User: Which surface does this antibody Fv cover on the TRAM domain-containing protein from Methylogaea oryzae?

Target: MAQLTERPEMGTRIRVIAAGKYQGWTGYVAGPSYIPGEEAYVKVRVSKSAASGLQEIKVAWAAGLEKLEEAR

Starting design: VH: EVQLQQSGPGLVKPSQTLSLTCAISGDSVSSSSISWNWIRQSPSRGLEWLGRTYYRSRWHNDYAVSVKSRITINPDTSKNQFSLQLNSVTPEDTAVYYCARGIELVGLNGEYIVIDVWGQGTMVTVSS VL: QAVVTQPASVSGSPGQSITISCTGTSSVLGPHTPVSWYQQHPGKAPKLIIYENNRRPSGISYRFSGSKSGNTASLTISGLQAEDEANYYCSSYNGKISFGGGTKVTVL

Computed backbone of the complex, before any changes:
């Protein structure tokens, strides 16, 4: 199970595992979701491939993200 | 805090174009993960989503099938606003019109939109 | 015509619990389609009270709870109070936003 047990910190590298358009996209945590009183979502910047641009989305981190190992 | 302020005429004659504007404060019309929606409400049809505009690498529009042939929703980045134009109106278009901010969320089962901020509403009557 | 069906009205006495149903086809309100609920007092814009079936935005009373099973979502208001008298709308998203026909809640 790739489920995170706590809200990931800014800069954490992640893959989107939530179903839908962004599934499999990779990127990093860019900050809190800014949904008042809601800790279940984080803002991430992700792309489909290295050649495409980053998109900023709000994702349920516990069920929708998995952490990637640090890479250069 | 995000606030939406609507403006536009409340009386429109049949066959004319209904035009409304929504001014945004506390957010940007081009904000990521945000869509800008028009929703109307009448006693006979209740709440009815009309469409949205949003920025994802370029501007996109999605419109309800019921009005798709008559509706245009445009952003105005210089004024931080978005507008509604509904052509060829009839008395069936009489309603309270709301602009609304939609937040795109990616949950376990995919993307969805939640409407978290609504404008004050504009009563539009279509009558001779 | 509403694609999502709600009862026209529900009533209860102060302190009681009431439940409002919201039902649709699998294409509009299937098992994996998230549901939101909006409260609207007369003369005012709707207000978000529940999203993603059962999550409460900040500032929404714990008396409001939501659930979903199959093609049916439910809103429960416990400890009914006079200020809960309003119209309640469910909403679903499947590329487009759909609203139920609304339920008028009357507090007796």
């Amino acid at each position: 199970m790739a489920q995170l047990t706590e809200r990931p910190e800014m800069g954490t590298r992640i893959r989107v595992i939530a179903a839908g358009k962004y599934q499999g996209w990779t990127g990093y945590v860019a900050g809190p979701s800014y949904i008042p009183g809601e800790e279940a979502y984080v803002k991430v910047r992700v792309s489909k491939s290295a050649a495409s641009g980053l998109q900023e989305i709000k994702v349920a981190w516990a069920a929708g993200l998995e952490k990637l190992e640090e890479a250069r | 805090e995000v606030q939406l302020q609507q403006s536009g005429p409340g009386l429109v004659k049949p066959s004319q174009t209904l035009s409304l504007t929504c001014a945004i404060s506390g957010d940007s019309v081009s904000s990521s993960s945000i869509s800008w929606n028009w929703i109307r409400q009448s006693p006979s049809r209740g709440l009815e989503w009309l469409g949205r505009t949003y920025y994802r690498s370029r501007w996109h529009n999605d419109y309800a099938v019921s009005v798709k042939s008559r509706i245009t929703i445009n952003p105005d980045t210089s004024k931080n606003q978005f507008s509604l134009q509904l052509n060829s109106v009839t008395p069936e278009d009489t309603a309270v019109y709301y602009c609304a901010r939609g937040i795109e969320l990616v949950g376990l089962n995919g993307e969805y939109i939640v409407i978290d901020v609504w404008g004050q509403g504009t009563m539009v009557t279509v009558s001779s | 015509q509403a694609v999502v069906t709600q009862p026209a009205s529900v009533s209860g006495s102060p302190g009681q619990s009431i439940t409002i149903s919201c039902t649709g086809t699998s294409s509009v309100l299937g098992p994996h389609t998230p549901v939101s609920w909006y409260q609207q007092h007369p003369g005012k814009a709707p207000k978000l009270i529940i999203y993603e079936n059962n999550r409460r935005p900040s500032g929404i009373s714990y008396r409001f709870s939501g659930s979903k099973s199959g093609n049916t979502a439910s809103l429960t208001i416990s400890g009914l109070q006079a200020e809960d008298e309003a119209n309640y709308y469910c909403s679903s998203y499947n590329g487009k936003i759909s609203f139920g026909g609304g339920t008028k809640v009357t507090v007796l």

Advisor: It covers target strand residues Tyr41 and Gln55 to Ala60, plus loops around Ala19, Pro36 and Ala63, mostly using CDR-H3. Numbering runs sequentially along each chain. Every structure and reported effect on binding is computed, not measured.

User: What does heavy-chain Leu108Trp do?

Advisor: Leu108 rests against target Ala63 and shares a backbone hydrogen bond with Ala19. The modelled interface deteriorates sharply, and no reliable pose emerges. The indole is probably too bulky, so the starting design remains the current lead.

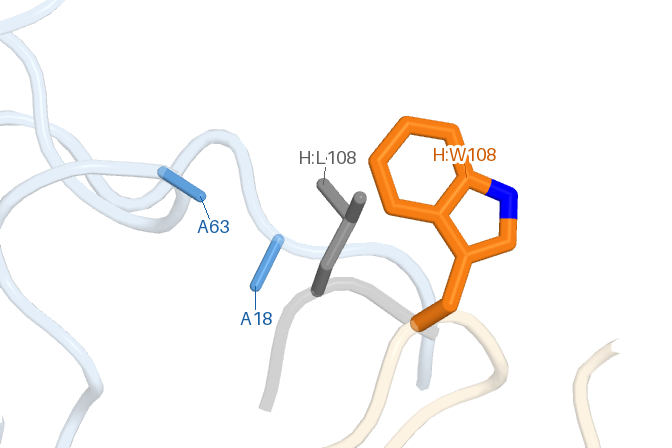
Heavy-chain Leu108Trp overlaid on the earlier pose near target Ala18 and Ala63, with the old side chain gray, the new orange and target residues blue. These views use one predicted model apiece and draw its polar contacts as dashes; only those that persist from model to model count as bonds in the text.

User: And heavy-chain Arg56Asn, in CDR-H2?

Advisor: Arg56 only grazes target Tyr22 and Gln55. This mutation improves the modelled interface and enters the current lead. Asn56 hydrogen-bonds to Gln55, suggesting that a short amide suits that partner, and heavy-chain Ser32 gains packing against target Glu56.

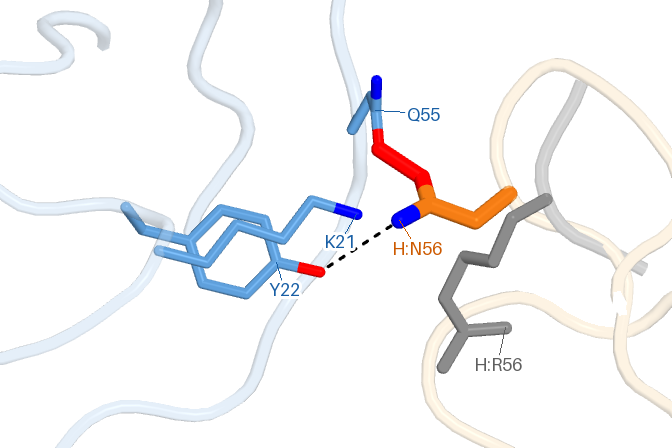
Heavy-chain Arg56Asn with target Lys21, Tyr22 and Gln55.

User: What about heavy-chain Leu108Lys with Tyr112Phe?

Advisor: Leu108 meets target Ala19 and Ala63, while Tyr112 hydrogen-bonds to target Tyr41. The modelled interface improves, and both mutations carry forward. Lys108 keeps leucine's contacts, plausibly through its flexible hydrocarbon stem, and Phe112 packs against Tyr41, though Ser32's added packing disappears. Neither mutation can be credited alone.

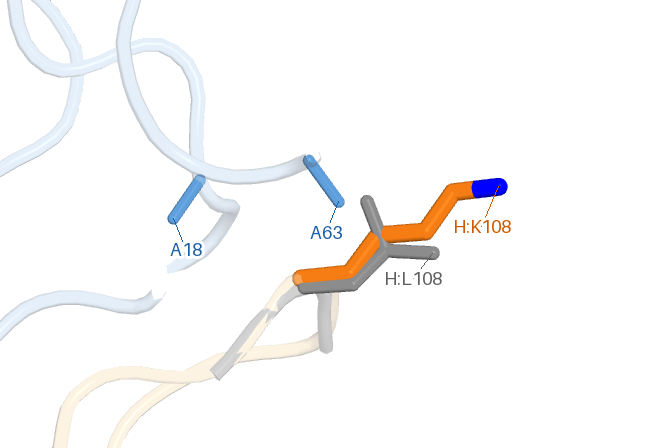
Heavy-chain Leu108Lys with target Ala18 and Ala63.

User: How does heavy-chain Ser33Tyr fare?

Advisor: Ser33, in CDR-H1, hydrogen-bonds to the backbone of target Glu56. The result is a large deterioration in the modelled interface. Tyr33 lies against Glu56 and Lys58, but the pose moves, costing heavy-chain Ser32 its bond to Glu56 and Ile103 its packing on Lys58. The ring apparently cannot sit where the small hydroxyl does.

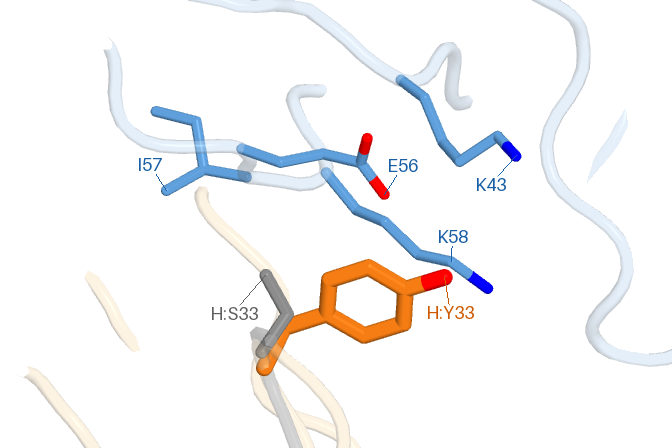
Heavy-chain Ser33Tyr with target Lys43, Glu56, Ile57 and Lys58.

User: What happens with heavy-chain Glu111Tyr?

Advisor: Glu111 lies along target Gly20, Lys21 and Tyr22, hydrogen-bonding to the Lys21 backbone. The modelled interface deteriorates severely, leaving no trustworthy pose. A rigid ring probably cannot reproduce the carboxylate's fit.

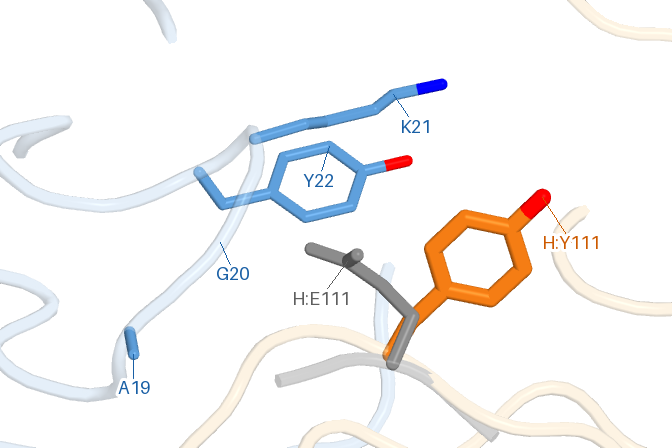
Heavy-chain Glu111Tyr overlaid on the earlier pose beside target Ala19 to Tyr22.

User: And heavy-chain Asn109Val?

Advisor: Asn109 just brushes target Ala19. In this mutant the modelled interface deteriorates. Valine touches Ala19 just as lightly, so the contacts offer no explanation.

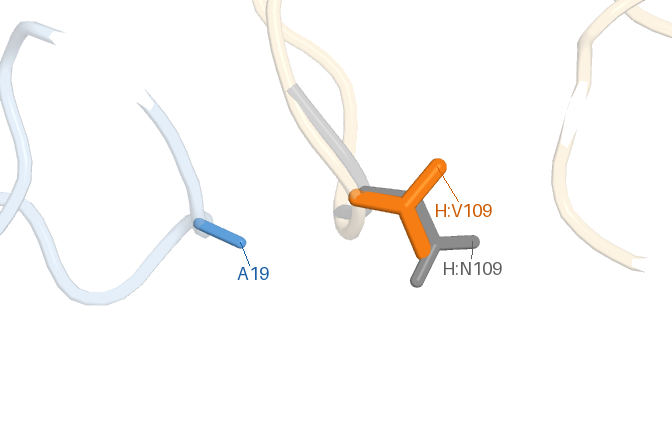
Heavy-chain Asn109Val with target Ala19.

User: What does heavy-chain Glu111His give?

Advisor: It replaces the glutamate bonded to the target's Lys21 backbone. The modelled interface deteriorates greatly, and the pose is uncertain. Histidine can hydrogen-bond, but presumably lacks the required shape or charge.

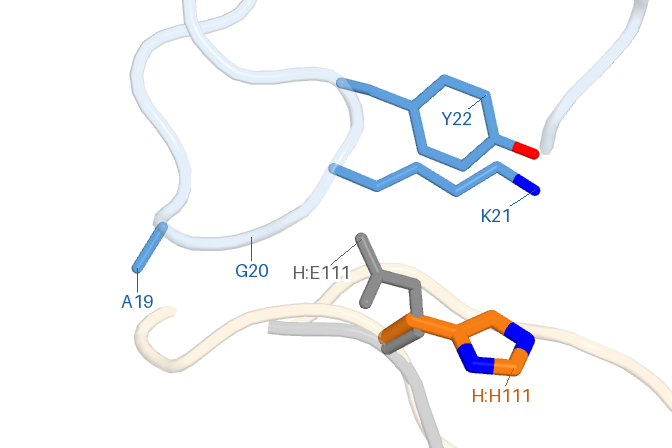
Heavy-chain Glu111His overlaid on the earlier pose beside target Ala19 to Tyr22.

User: How about heavy-chain Ser33Gln with Phe112His?

Advisor: Ser33 bonds to the target's Glu56 backbone, and Phe112 leans on target Tyr41. Together the mutations make the modelled interface deteriorate steeply, with no dependable pose. Glutamine may be too long or histidine too polar, but their effects cannot be separated.

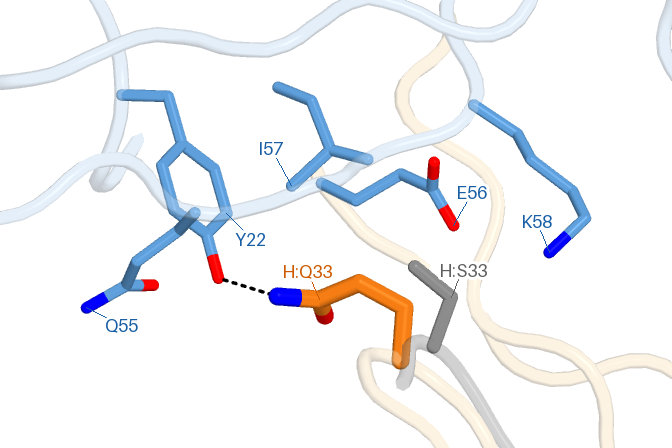
Heavy-chain Ser33Gln with target Tyr22 and Gln55 to Lys58.

User: And heavy-chain Asn109Tyr?

Advisor: Asn109 has only its faint contact with target Ala19. Here the modelled interface improves, and the mutant becomes the current lead. Tyr109 also scarcely reaches Ala19, leaving the gain unexplained by contacts. The loop may accommodate tyrosine better than asparagine, and beta-branched valine less well.

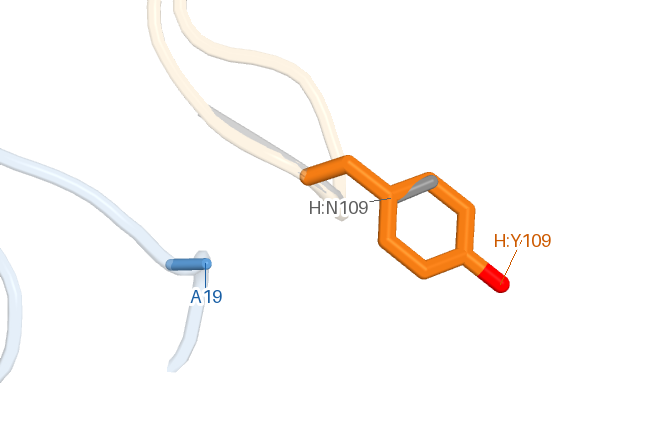
Heavy-chain Asn109Tyr with target Ala19.

User: What about heavy-chain Val29Ile with Ser30Thr?

Advisor: Neither original CDR-H1 residue consistently touches the target. The modelled interface is essentially unchanged, so the current lead stays. The replacements also make no lasting contact, which likely explains the indifference, although heavy-chain Glu111 loses its packing on target Gly20.

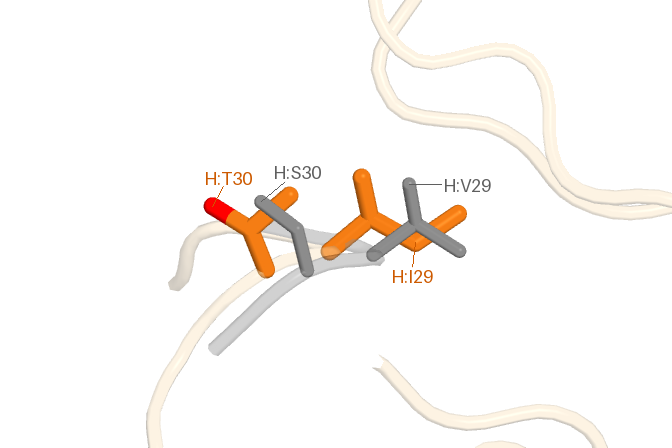
Heavy-chain Val29Ile and Ser30Thr, with no target residue close enough to draw.

User: What comes of heavy-chain Ser33Gly?

Advisor: This removes the hydroxyl facing the target's Glu56 backbone. A large deterioration of the modelled interface follows. The pose shifts, Gly33 merely skims target Tyr28 and Leu54, and heavy-chain Ser32 loses its bond to Glu56. Smallness alone seems insufficient without the hydrogen bond.

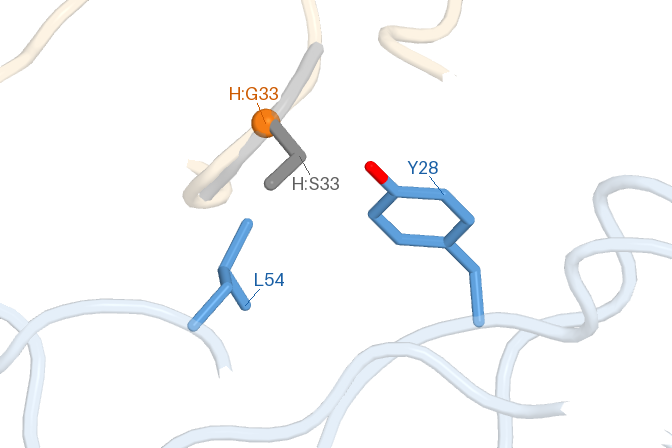
Heavy-chain Ser33Gly with target Tyr28 and Leu54, the old binder overlaid on the new pose.

User: And heavy-chain Ser57His with Tyr109Ile?

Advisor: Ser57 lightly touches target Gln55, as Tyr109 does Ala19. The modelled interface deteriorates heavily. His57 grazes Leu54 and Gln55, and Ile109 grazes Ala19, which explains little. Isoleucine is beta-branched like valine, but histidine could equally be responsible.

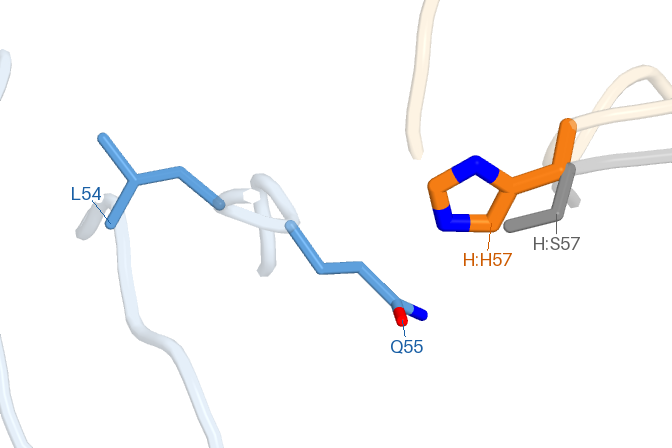
Heavy-chain Ser57His with target Leu54 and Gln55.

User: How does heavy-chain Glu104Ala turn out?

Advisor: Glu104 sits at the fringe of target Tyr22 and Lys58. With alanine, the modelled interface deteriorates drastically. Ala104 has no stable contact, the pose changes, and heavy-chain Glu111 loses its hold on target Gly20 and Lys21. Glu104 may support the loop's shape or complement Lys58's charge.

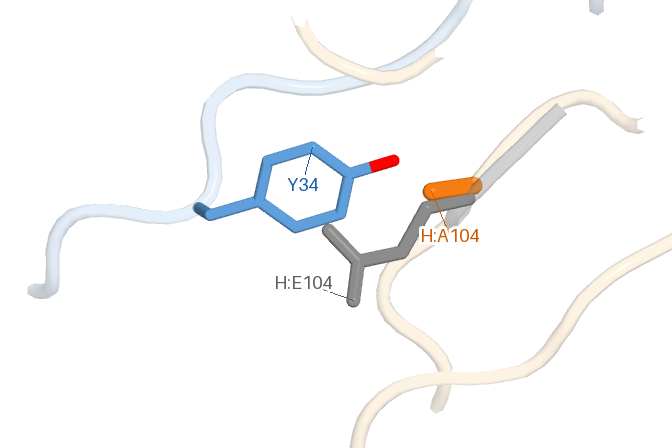
Heavy-chain Glu104Ala with target Tyr34, the old binder overlaid on the new pose.

User: What about heavy-chain Leu105Tyr with Lys108Arg?

Advisor: Leu105 nestles against target Ile35, Tyr41 and Lys58, while Lys108 meets Ala19 and Ala63. The pair makes the modelled interface deteriorate substantially. Tyr105 keeps leucine's partners, and light-chain Tyr51 and Arg55 gain packing on Tyr41. However, Arg108 loses the backbone bond to Ala19, and heavy-chain Val106 leaves target Ile57. Either larger side chain might displace the loop.

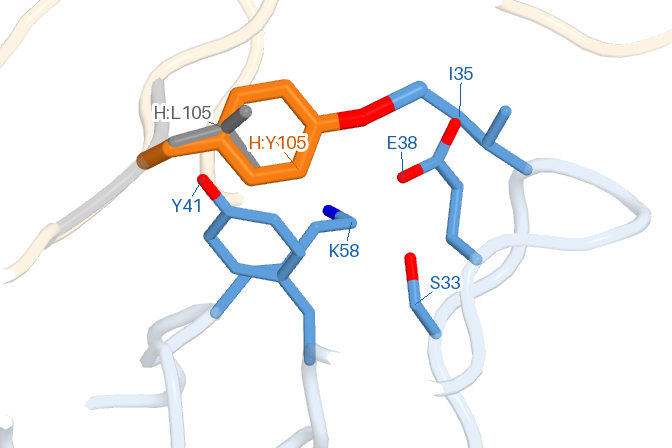
Heavy-chain Leu105Tyr with target Ser33, Ile35, Glu38, Tyr41 and Lys58.

User: And heavy-chain Glu111Asp with light-chain Ser58Gly?

Advisor: Glu111 spans target Gly20 to Tyr22, while Ser58 packs against target Pro36 and shares a backbone bond with it. The modelled interface deteriorates sharply. Gly58 keeps only the bond, and Asp111 makes no persistent contact. Aspartate may be too short despite its matching charge, though the lost Pro36 packing could contribute.

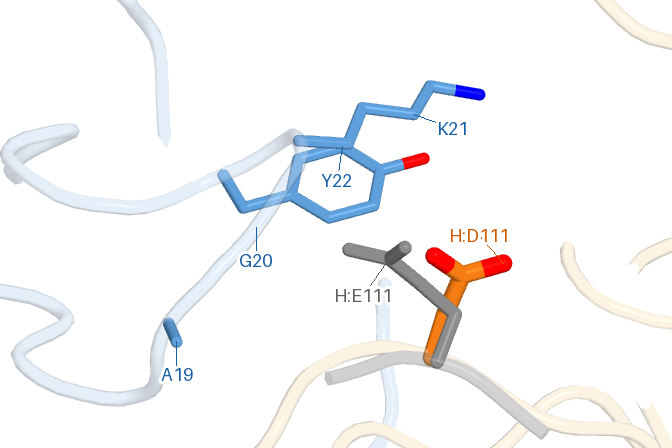
Heavy-chain Glu111Asp with target Ala19 to Tyr22.

User: What does heavy-chain Glu111Gly do?

Advisor: It deletes the side chain lying along target Gly20 to Tyr22. For this mutant, the deterioration in the modelled interface is large. Gly111 holds no regular contact, suggesting that glutamate's reach and hydrogen bonding both matter.

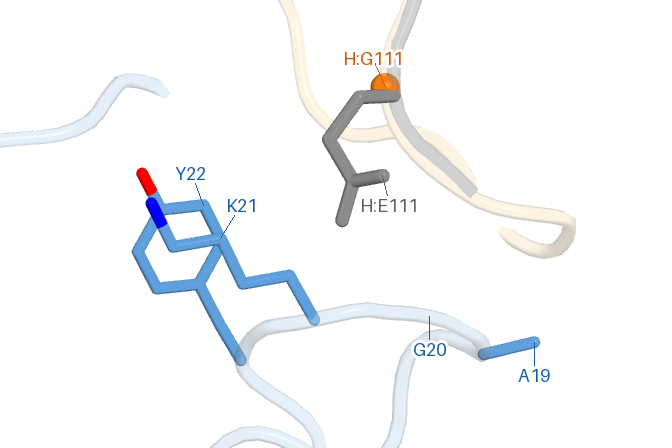
Heavy-chain Glu111Gly with target Ala19 to Tyr22.

User: Which design is best overall?

Advisor: The one combining heavy-chain Arg56Asn, Leu108Lys, Asn109Tyr and Tyr112Phe. Its modelled interface improves greatly over the start and is confidently predicted.

Final design: VH: EVQLQQSGPGLVKPSQTLSLTCAISGDSVSSSSISWNWIRQSPSRGLEWLGRTYYNSRWHNDYAVSVKSRITINPDTSKNQFSLQLNSVTPEDTAVYYCARGIELVGKYGEFIVIDVWGQGTMVTVSS VL: QAVVTQPASVSGSPGQSITISCTGTSSVLGPHTPVSWYQQHPGKAPKLIIYENNRRPSGISYRFSGSKSGNTASLTISGLQAEDEANYYCSSYNGKISFGGGTKVTVL

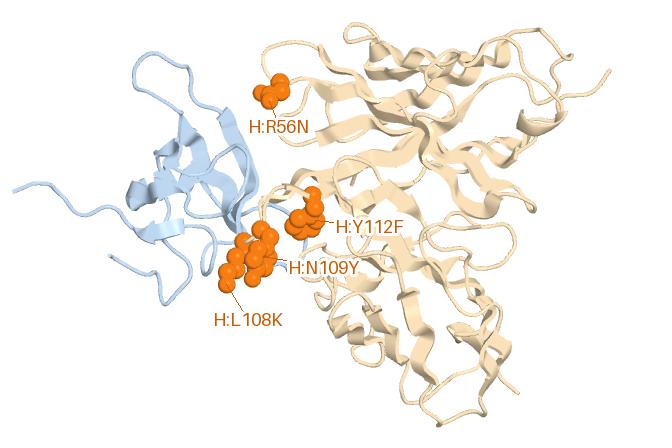
The final complex, with the target pale blue, the binder pale orange and side chains differing from the start as orange spheres.

User: What does this target want from a binder?

Advisor: The predictions favor a CDR-H3 whose backbone hydrogen-bonds to the target: heavy-chain Val106 to Lys58 and Ala60, and Lys108 and Gly110 to Ala19. Aliphatic heavy-chain Ile103, Leu105 and Val106 supply packing across target Tyr22, Ile35, Tyr41 and Ile57 to Val59. Light-chain Tyr51, Glu52 and Ser58 add hydrogen bonds to target Glu38, Tyr41 and Pro36, respectively.

On the heavy chain, they favor glutamate at 111 for the target's Lys21 backbone, small hydroxyls at 32 and 33 for target Glu56, and glutamate at 104 despite its sparse contacts. Asparagine is preferred at 56 and tyrosine at 109, while Lys108 and Phe112 are supported only as a pair. They argue against tryptophan at 108, valine at 109, alanine at 104, and rings or glycine at 33 and 111.